User: What is the target, and where does the binder sit? The binder is a nanobody, with residues numbered sequentially along the chain.
Target sequence: MPNKVEFHIEALWDEQAHVWVATSEDVPGLATEADTQEALMEKLNMMVPELLVLNGVRIGKKTQIEVLSKRKALLPIAP
Starting nanobody: QVQLQESGGGLVQAGGSLRLSCAASGTLDRVLLMGWYRQAPGKEREFVATIDPKGGTNYADSVKGRFTISRDNAKNTVYLQMNSLKPEDTAVYYCAVIYDPDRLSPGLEVYWGQGTQVTVSS

Predicted structure:
């Protein structure tokens, strides 16, 4: 079977907890958080390969992740 | 700090069925996956099935359509229903819990059960 080479991850800003929360339909079981986008990428680089192997997914040298990040903010508008 | 207890293994004729159980206890607040793996003599441990906290499942190609993983959240127990068993399913079956011990640090911990023997005779 062909190996999947790109895995998609969504990162959403949690305004109450002040963290980025990452989940994925491509990486079973992925649910984690980090304070910054850079910290999130470091964490994902470690966690995603381990999760994929634990789910029996073959991964190769050219395996990559794509993280789509979304953050909503309420604008500070004086009356 | 997760403890696992498997049960349900045994000897069965080809074409038969077995149901494995794995009861988990301890600190379970950051579990990402629970699953089953197996190891036949002289072979590496191989993936069988996983289930996430939302009930999403994933199976090895060799067991799809024959095995079903399920969970009972009230008992913190995961099950593997194995139907249409074949001699090549003979192995020690291990329950595993995949745990994220630190919300802000990389890395996973995997907790393994002691294993339960499944033997399928022709």
């Amino acid at each position: 079977m062909p190996n999947k080479v790109e895995f998609h991850i969504e990162a959403l800003w949690d305004e109450q907890a002040h963290v980025w929360v990452a989940t994925s339909e491509d990486v079973p079981g992925l649910a984690t958080e980090a304070d910054t986008q850079e910290a999130l990428m470091e964490k994902l680089n470690m966690m995603v390969p381990e999760l994929l192997v634990l789910n029996g997914v073959r991964i190769g040298k050219k395996t990559q992740i794509e993280v789509l990040s979304k953050r909503k903010a309420l604008l500070p508008i004086a009356p | 700090q997760v403890q696992l207890q498997e049960s349900g293994g045994g000897l069965v004729q080809a074409g038969g069925s077995l149901r494995l159980s794995c009861a988990a206890s301890g600190t379970l607040d950051r579990v990402l996956l629970m699953g089953w793996y197996r190891q036949a003599p002289g072979k590496e441990r191989e993936f069988v099935a996983t289930i996430d906290p939302k009930g999403g499942t994933n199976y090895a190609d060799s067991v799809k359509g024959r095995f079903t993983i399920s969970r009972d959240n009230a008992k913190n127990t995961v099950y593997l229903q194995m139907n249409s068993l074949k001699p090549e399913d003979t192995a020690v079956y291990y329950c595993a819990v995949i745990y994220d011990p630190d919300r802000l640090s990389p890395g996973l911990e995997v907790y393994w059960g002691q294993g339960t023997q499944v033997t399928v005779s022709s």

Reply: The target is a bacterial DUF1902 domain-containing protein. The site spans a helical face from K43 to N55 and the neighboring loop and strand residues from P28 to D35. All structures and outcomes here are computed, and none is confirmed by experiment. Each design is compared with the best so far, called the reference.

User: In the binder's CDR3, L108 rests on target M47, E50 and L51, while E109 has no steady contact. Assess whether L108I with E109R damages binding.

Reply: It doesn't; predicted binding improves, and both swaps enter the reference. I108 keeps those contacts, including a backbone hydrogen bond to E50, and R109 stays free of the target. The contacts don't explain the gain, and neither swap can claim it alone.

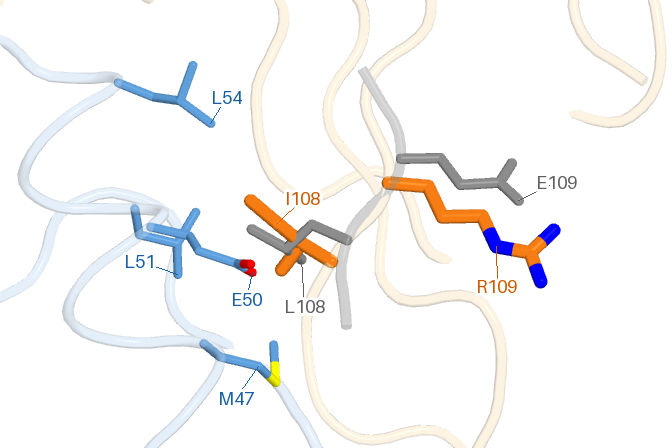
L108I and E109R near target M47, E50, L51 and L54, with old side chains gray, new ones orange and target residues blue. Here and below, any dashes link polar atoms that lie close in one sampled model; the text follows the consensus of the predictions, so the two can differ.

User: Binder D52 in CDR2 has no lasting contact, and S105 in CDR3 grazes target K43. Does D52T with S105E weaken or strengthen the association?

Reply: It weakens it greatly in the prediction, leaving no reliable pose. With no new contacts to read, this design can't show which swap is responsible.

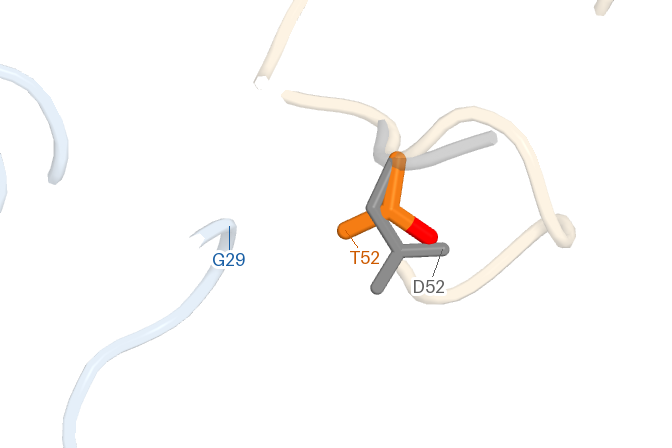
D52T overlaid on the earlier pose, near target G29.

User: Is D52T alone, at that same noncontacting position, an upgrade or a downgrade?

Reply: A large predicted downgrade, again without a trustworthy pose. D52T is therefore enough to do the damage, and the effect of S105E remains unknown. The aspartate may help shape CDR2, though the contacts can't confirm that.

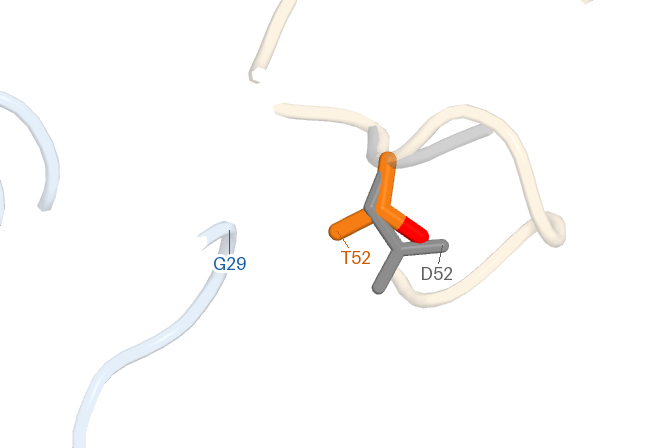
D52T by itself on the earlier pose, near target G29.

User: Binder I98 in CDR3 lies against target L54. Is I98V likely to hurt the interaction?

Reply: No, the predicted interaction stays about the same, so the reference stands. V98 still meets L54, although binder P106 leaves target K43. A slightly shorter hydrophobic side chain seems sufficient here.

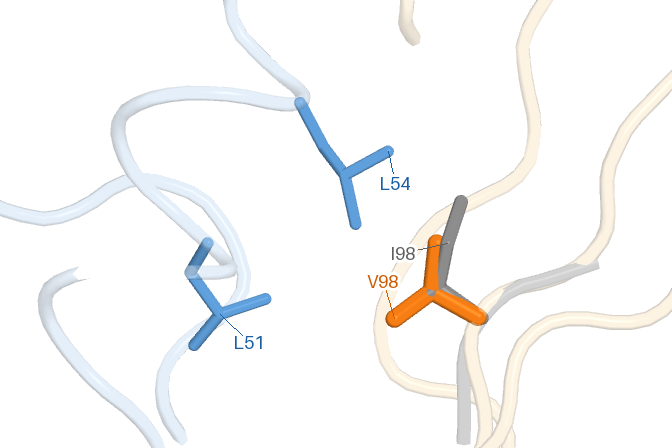
I98V beside target L51 and L54.

User: Binder T50 in CDR2 hydrogen-bonds to target N55, and G107 in CDR3 brushes M46, M47 and E50. How does T50L with G107H change affinity?

Reply: It probably leaves predicted affinity unchanged, and neither swap is kept. L50 touches N55 without the hydrogen bond, while binder N58 forms one to it. H107 rests on M46 and E50 and hydrogen-bonds to E50. Gains and losses may cancel.

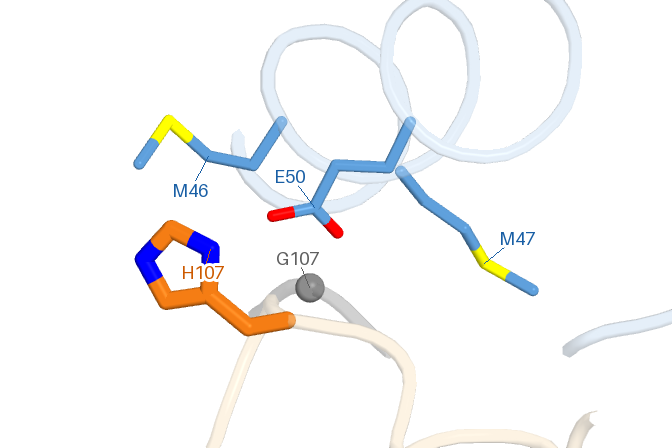
G107H beside target M46, M47 and E50.

User: Binder R30 in CDR1 forms a salt bridge with target E33 and sits near the similarly charged K43. Assess whether R30T damages binding.

Reply: It does; predicted binding suffers. T30 makes no steady contact, and binder D100 loses its hold on target T32 and M47. Binder R103 picks up a bridge to E33, so the cost may lie in wider rearrangement as much as in lost charge.

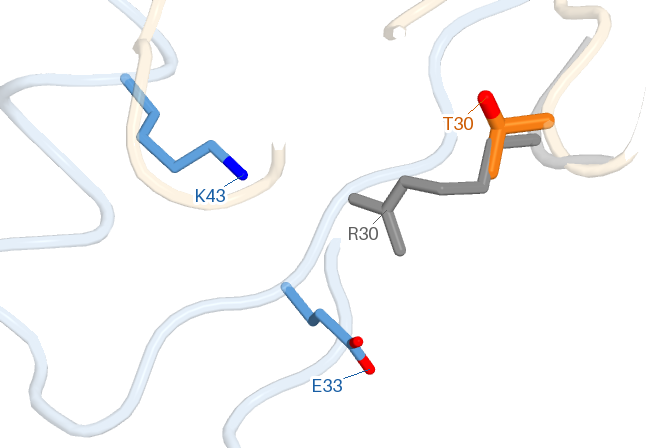
R30T near target E33 and K43.

User: Binder I108 covers target M47, E50 and L51. Does I108S weaken or strengthen the association?

Reply: The prediction is that it weakens it. S108 touches M47 and hydrogen-bonds to E50 but loses L51. A small polar side chain probably leaves this hydrophobic patch underfilled, despite new contacts from binder L33 and W112.

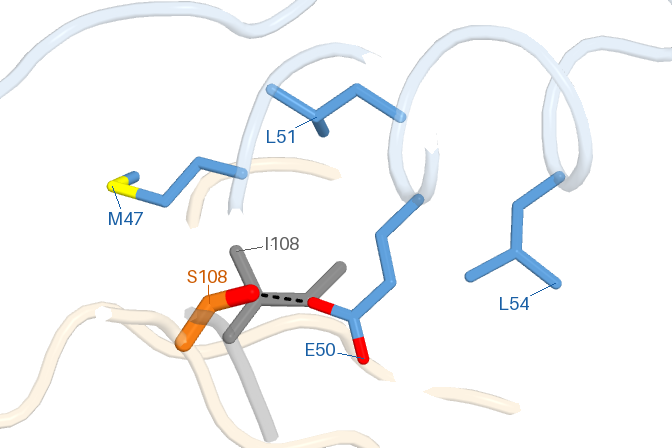
I108S among target M47, E50, L51 and L54.

User: Binder T50 hydrogen-bonds to target N55. Is T50I an upgrade or a downgrade?

Reply: A steep downgrade in the model. I50 leans on N55 but has no hydroxyl to bond with it. That may be only part of the reason, since leucine also lacks one and was tolerated alongside G107H. Side-chain shape or compensating contacts could account for the difference.

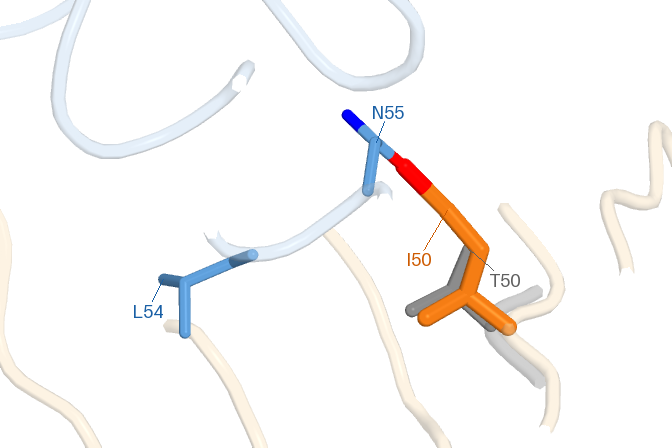
T50I beside target L54 and N55.

User: Binder L33 in CDR1 sits on target P28 and G29. R103 in CDR3 touches V19 and E33 and forms a salt bridge with D35. Is L33T with R103H likely to hurt?

Reply: Yes, it is expected to hurt. T33 leaves the loop and only skims L51 and N55. H103 keeps E33 and trades the D35 bridge for a hydrogen bond. Binder V110 also loses target L54. Reduced hydrophobic contact may matter, but the two swaps aren't separated here.

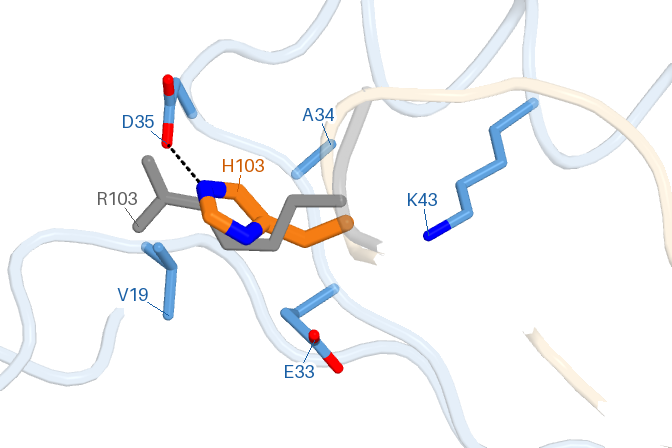
R103H near target V19, E33, A34, D35 and K43.

User: How does I108Y, replacing the binder's contact with target M47, E50 and L51, change affinity?

Reply: It probably lowers predicted affinity. Y108 contacts M47, E50 and L54 and hydrogen-bonds to E50, but misses L51, and binder V110 comes off L54. The ring may be too bulky to settle where isoleucine does.

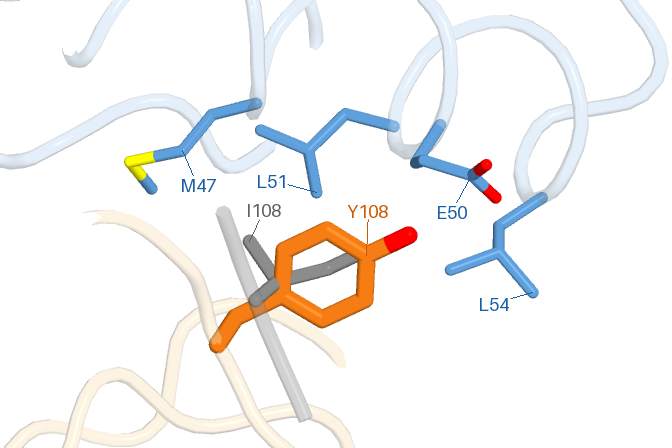
I108Y among target M47, E50, L51 and L54.

User: Binder L32 in CDR1 nestles against target A31 and L51. Assess whether L32A damages binding.

Reply: It does; predicted binding suffers badly. A32 loses both partners and scarcely reaches G29. Leucine likely fills a hydrophobic space between the target's loop and helix that a methyl group cannot span.

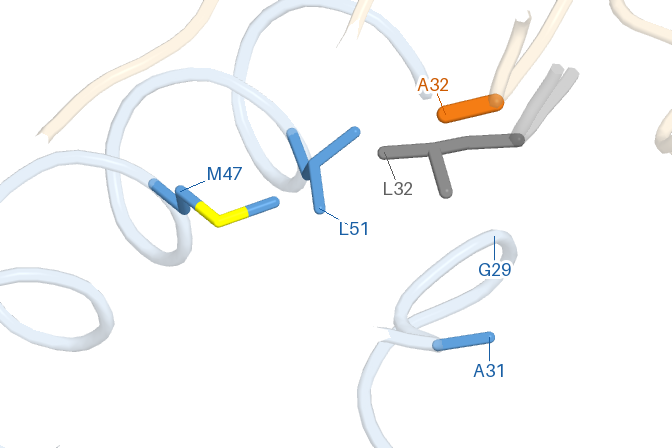
L32A near target G29, A31, M47 and L51.

User: Does I108F, at the binder position facing target M47, E50 and L51, weaken or strengthen the association?

Reply: It weakens the modelled association. F108 touches all three plus L54, but the backbone hydrogen bond to E50 disappears and binder L32 loses target L51. Together with serine and tyrosine, this suggests a preference for a medium-sized aliphatic side chain.

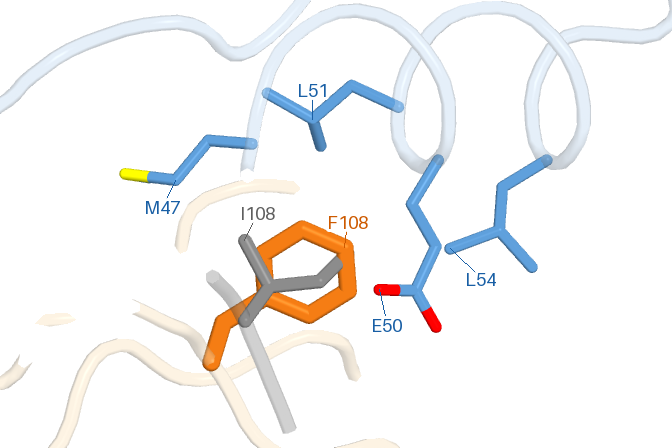
I108F among target M47, E50, L51 and L54.

User: Binder L32 contacts target A31 and L51. D100 in CDR3 hydrogen-bonds to T32, forms a salt bridge with K43, touches M47 and lies near the negative E33. Is L32P with D100W an upgrade or a downgrade?

Reply: A predicted downgrade. P32 has no steady contact, and binder R30 loses its bridge to E33. W100 spreads over target G29, L30, A31, M47 and L51, hydrogen-bonding to the A31 backbone. Losing L32 may be the cost, as with alanine, but neither swap is isolated.

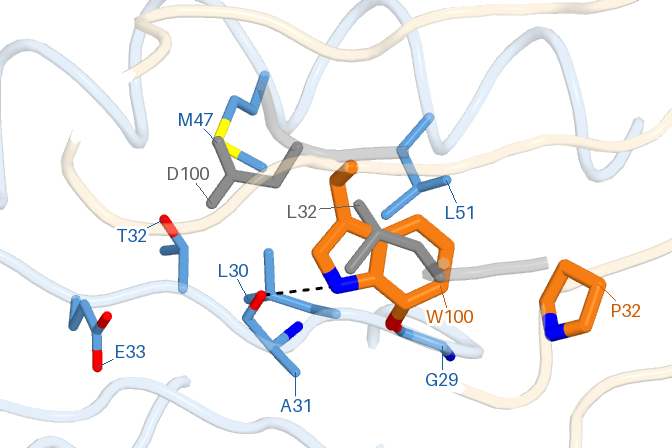
D100W and L32P near target G29, L30, A31, T32, E33, M47 and L51.

User: Binder L33 lies on target P28 and G29, and N58 in CDR2 only just reaches N55. Is L33W with N58H likely to hurt?

Reply: Yes, the prediction is far worse, with no dependable pose. Tryptophan might crowd the target's loop, but there are no contacts to check, and N58H could contribute.

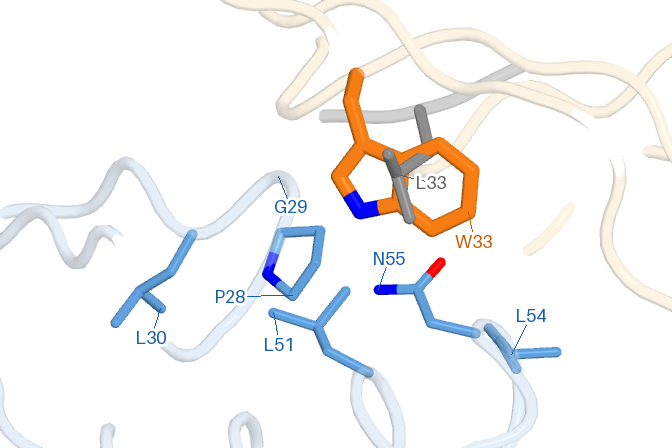
L33W near target P28, G29, L30, L51, L54 and N55.

User: Binder D100 engages target T32, K43 and M47, close to E33. How does D100V change affinity?

Reply: Predicted affinity hardly moves, and the reference stays. V100 merely brushes M47, and the bridge to E33 passes from binder R30 to R103. The aspartate's polar contacts look dispensable, perhaps because removing them also relieves repulsion from E33.

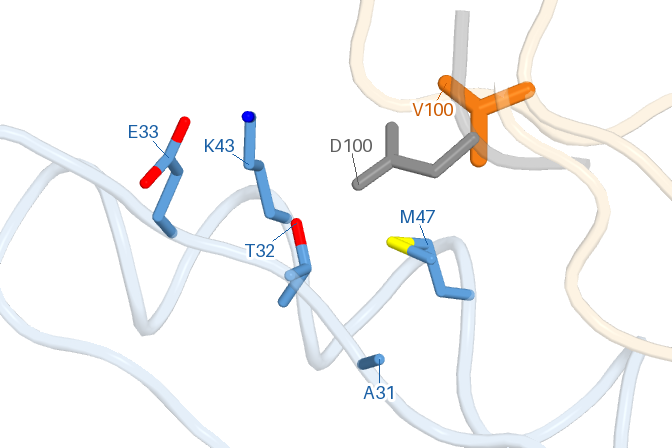
D100V near target A31, T32, E33, K43 and M47.

User: Binder R103 touches target V19 and E33 and pairs with D35. Assess whether R103N damages binding.

Reply: It doesn't; predicted binding is stable, and the swap isn't adopted. N103 makes only glancing contact with E33, D35 and K43, so the salt bridge apparently adds little. That casts more suspicion on L33T in the earlier pair, though histidine could behave differently from asparagine.

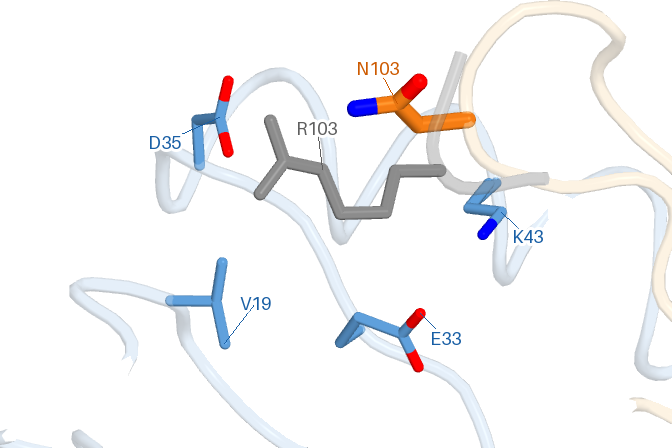
R103N near target V19, E33, D35 and K43.

User: Binder D102 in CDR3 hydrogen-bonds through its backbone to target K43. Does D102G weaken or strengthen the association?

Reply: It strengthens the predicted association and joins the reference. G102 hardly meets K43, while binder R103 comes off target E33 and P106 off K43. The contacts don't explain the gain; glycine may let the loop adopt a less strained shape.

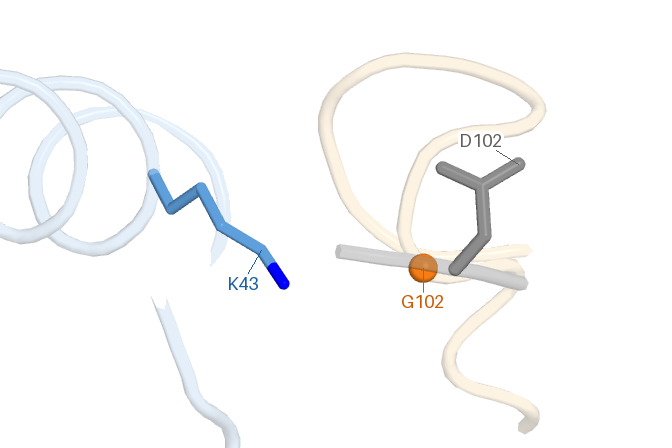
D102G beside target K43.

User: Which design is best overall?

Reply: The one carrying D102G, L108I and E109R. It is predicted to bind better than the starting nanobody, with moderate confidence in the interface.
Final sequence: QVQLQESGGGLVQAGGSLRLSCAASGTLDRVLLMGWYRQAPGKEREFVATIDPKGGTNYADSVKGRFTISRDNAKNTVYLQMNSLKPEDTAVYYCAVIYDPGRLSPGIRVYWGQGTQVTVSS

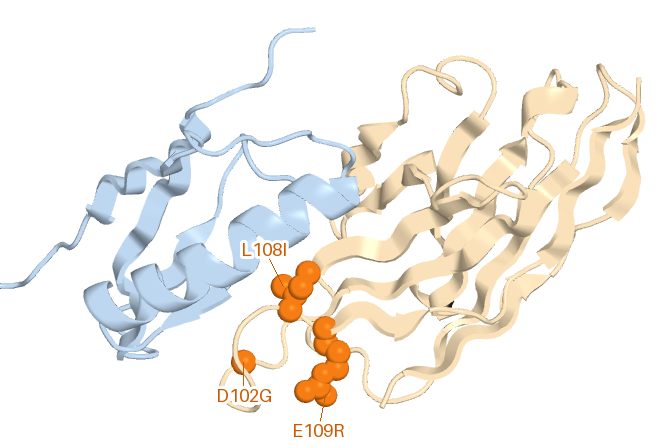
The final complex, with the target pale blue, the binder pale orange and side chains that differ from the start as orange spheres.

User: What does this target want from a binder?

Reply: The predictions favor well-fitted aliphatic side chains on the target's hydrophobic face: binder L32 against A31 and L51, and isoleucine or leucine at 108 against M47 and E50. Isoleucine or valine at 98 suits target L54, which binder Y37 and V110 also contact, though those two are untested. L33 on target P28 and G29 looks worth keeping, on evidence from paired swaps only.

Among the binder's polar residues, the predictions favor T50 for target N55, R30 near target E33, and D52 despite its lack of contact. Glycine is preferred to aspartate at 102, and the salt bridges from D100 and R103 each seem optional. The swaps to avoid are alanine at 32, threonine at 30 or 52, isoleucine at 50, and serine or an aromatic ring at 108.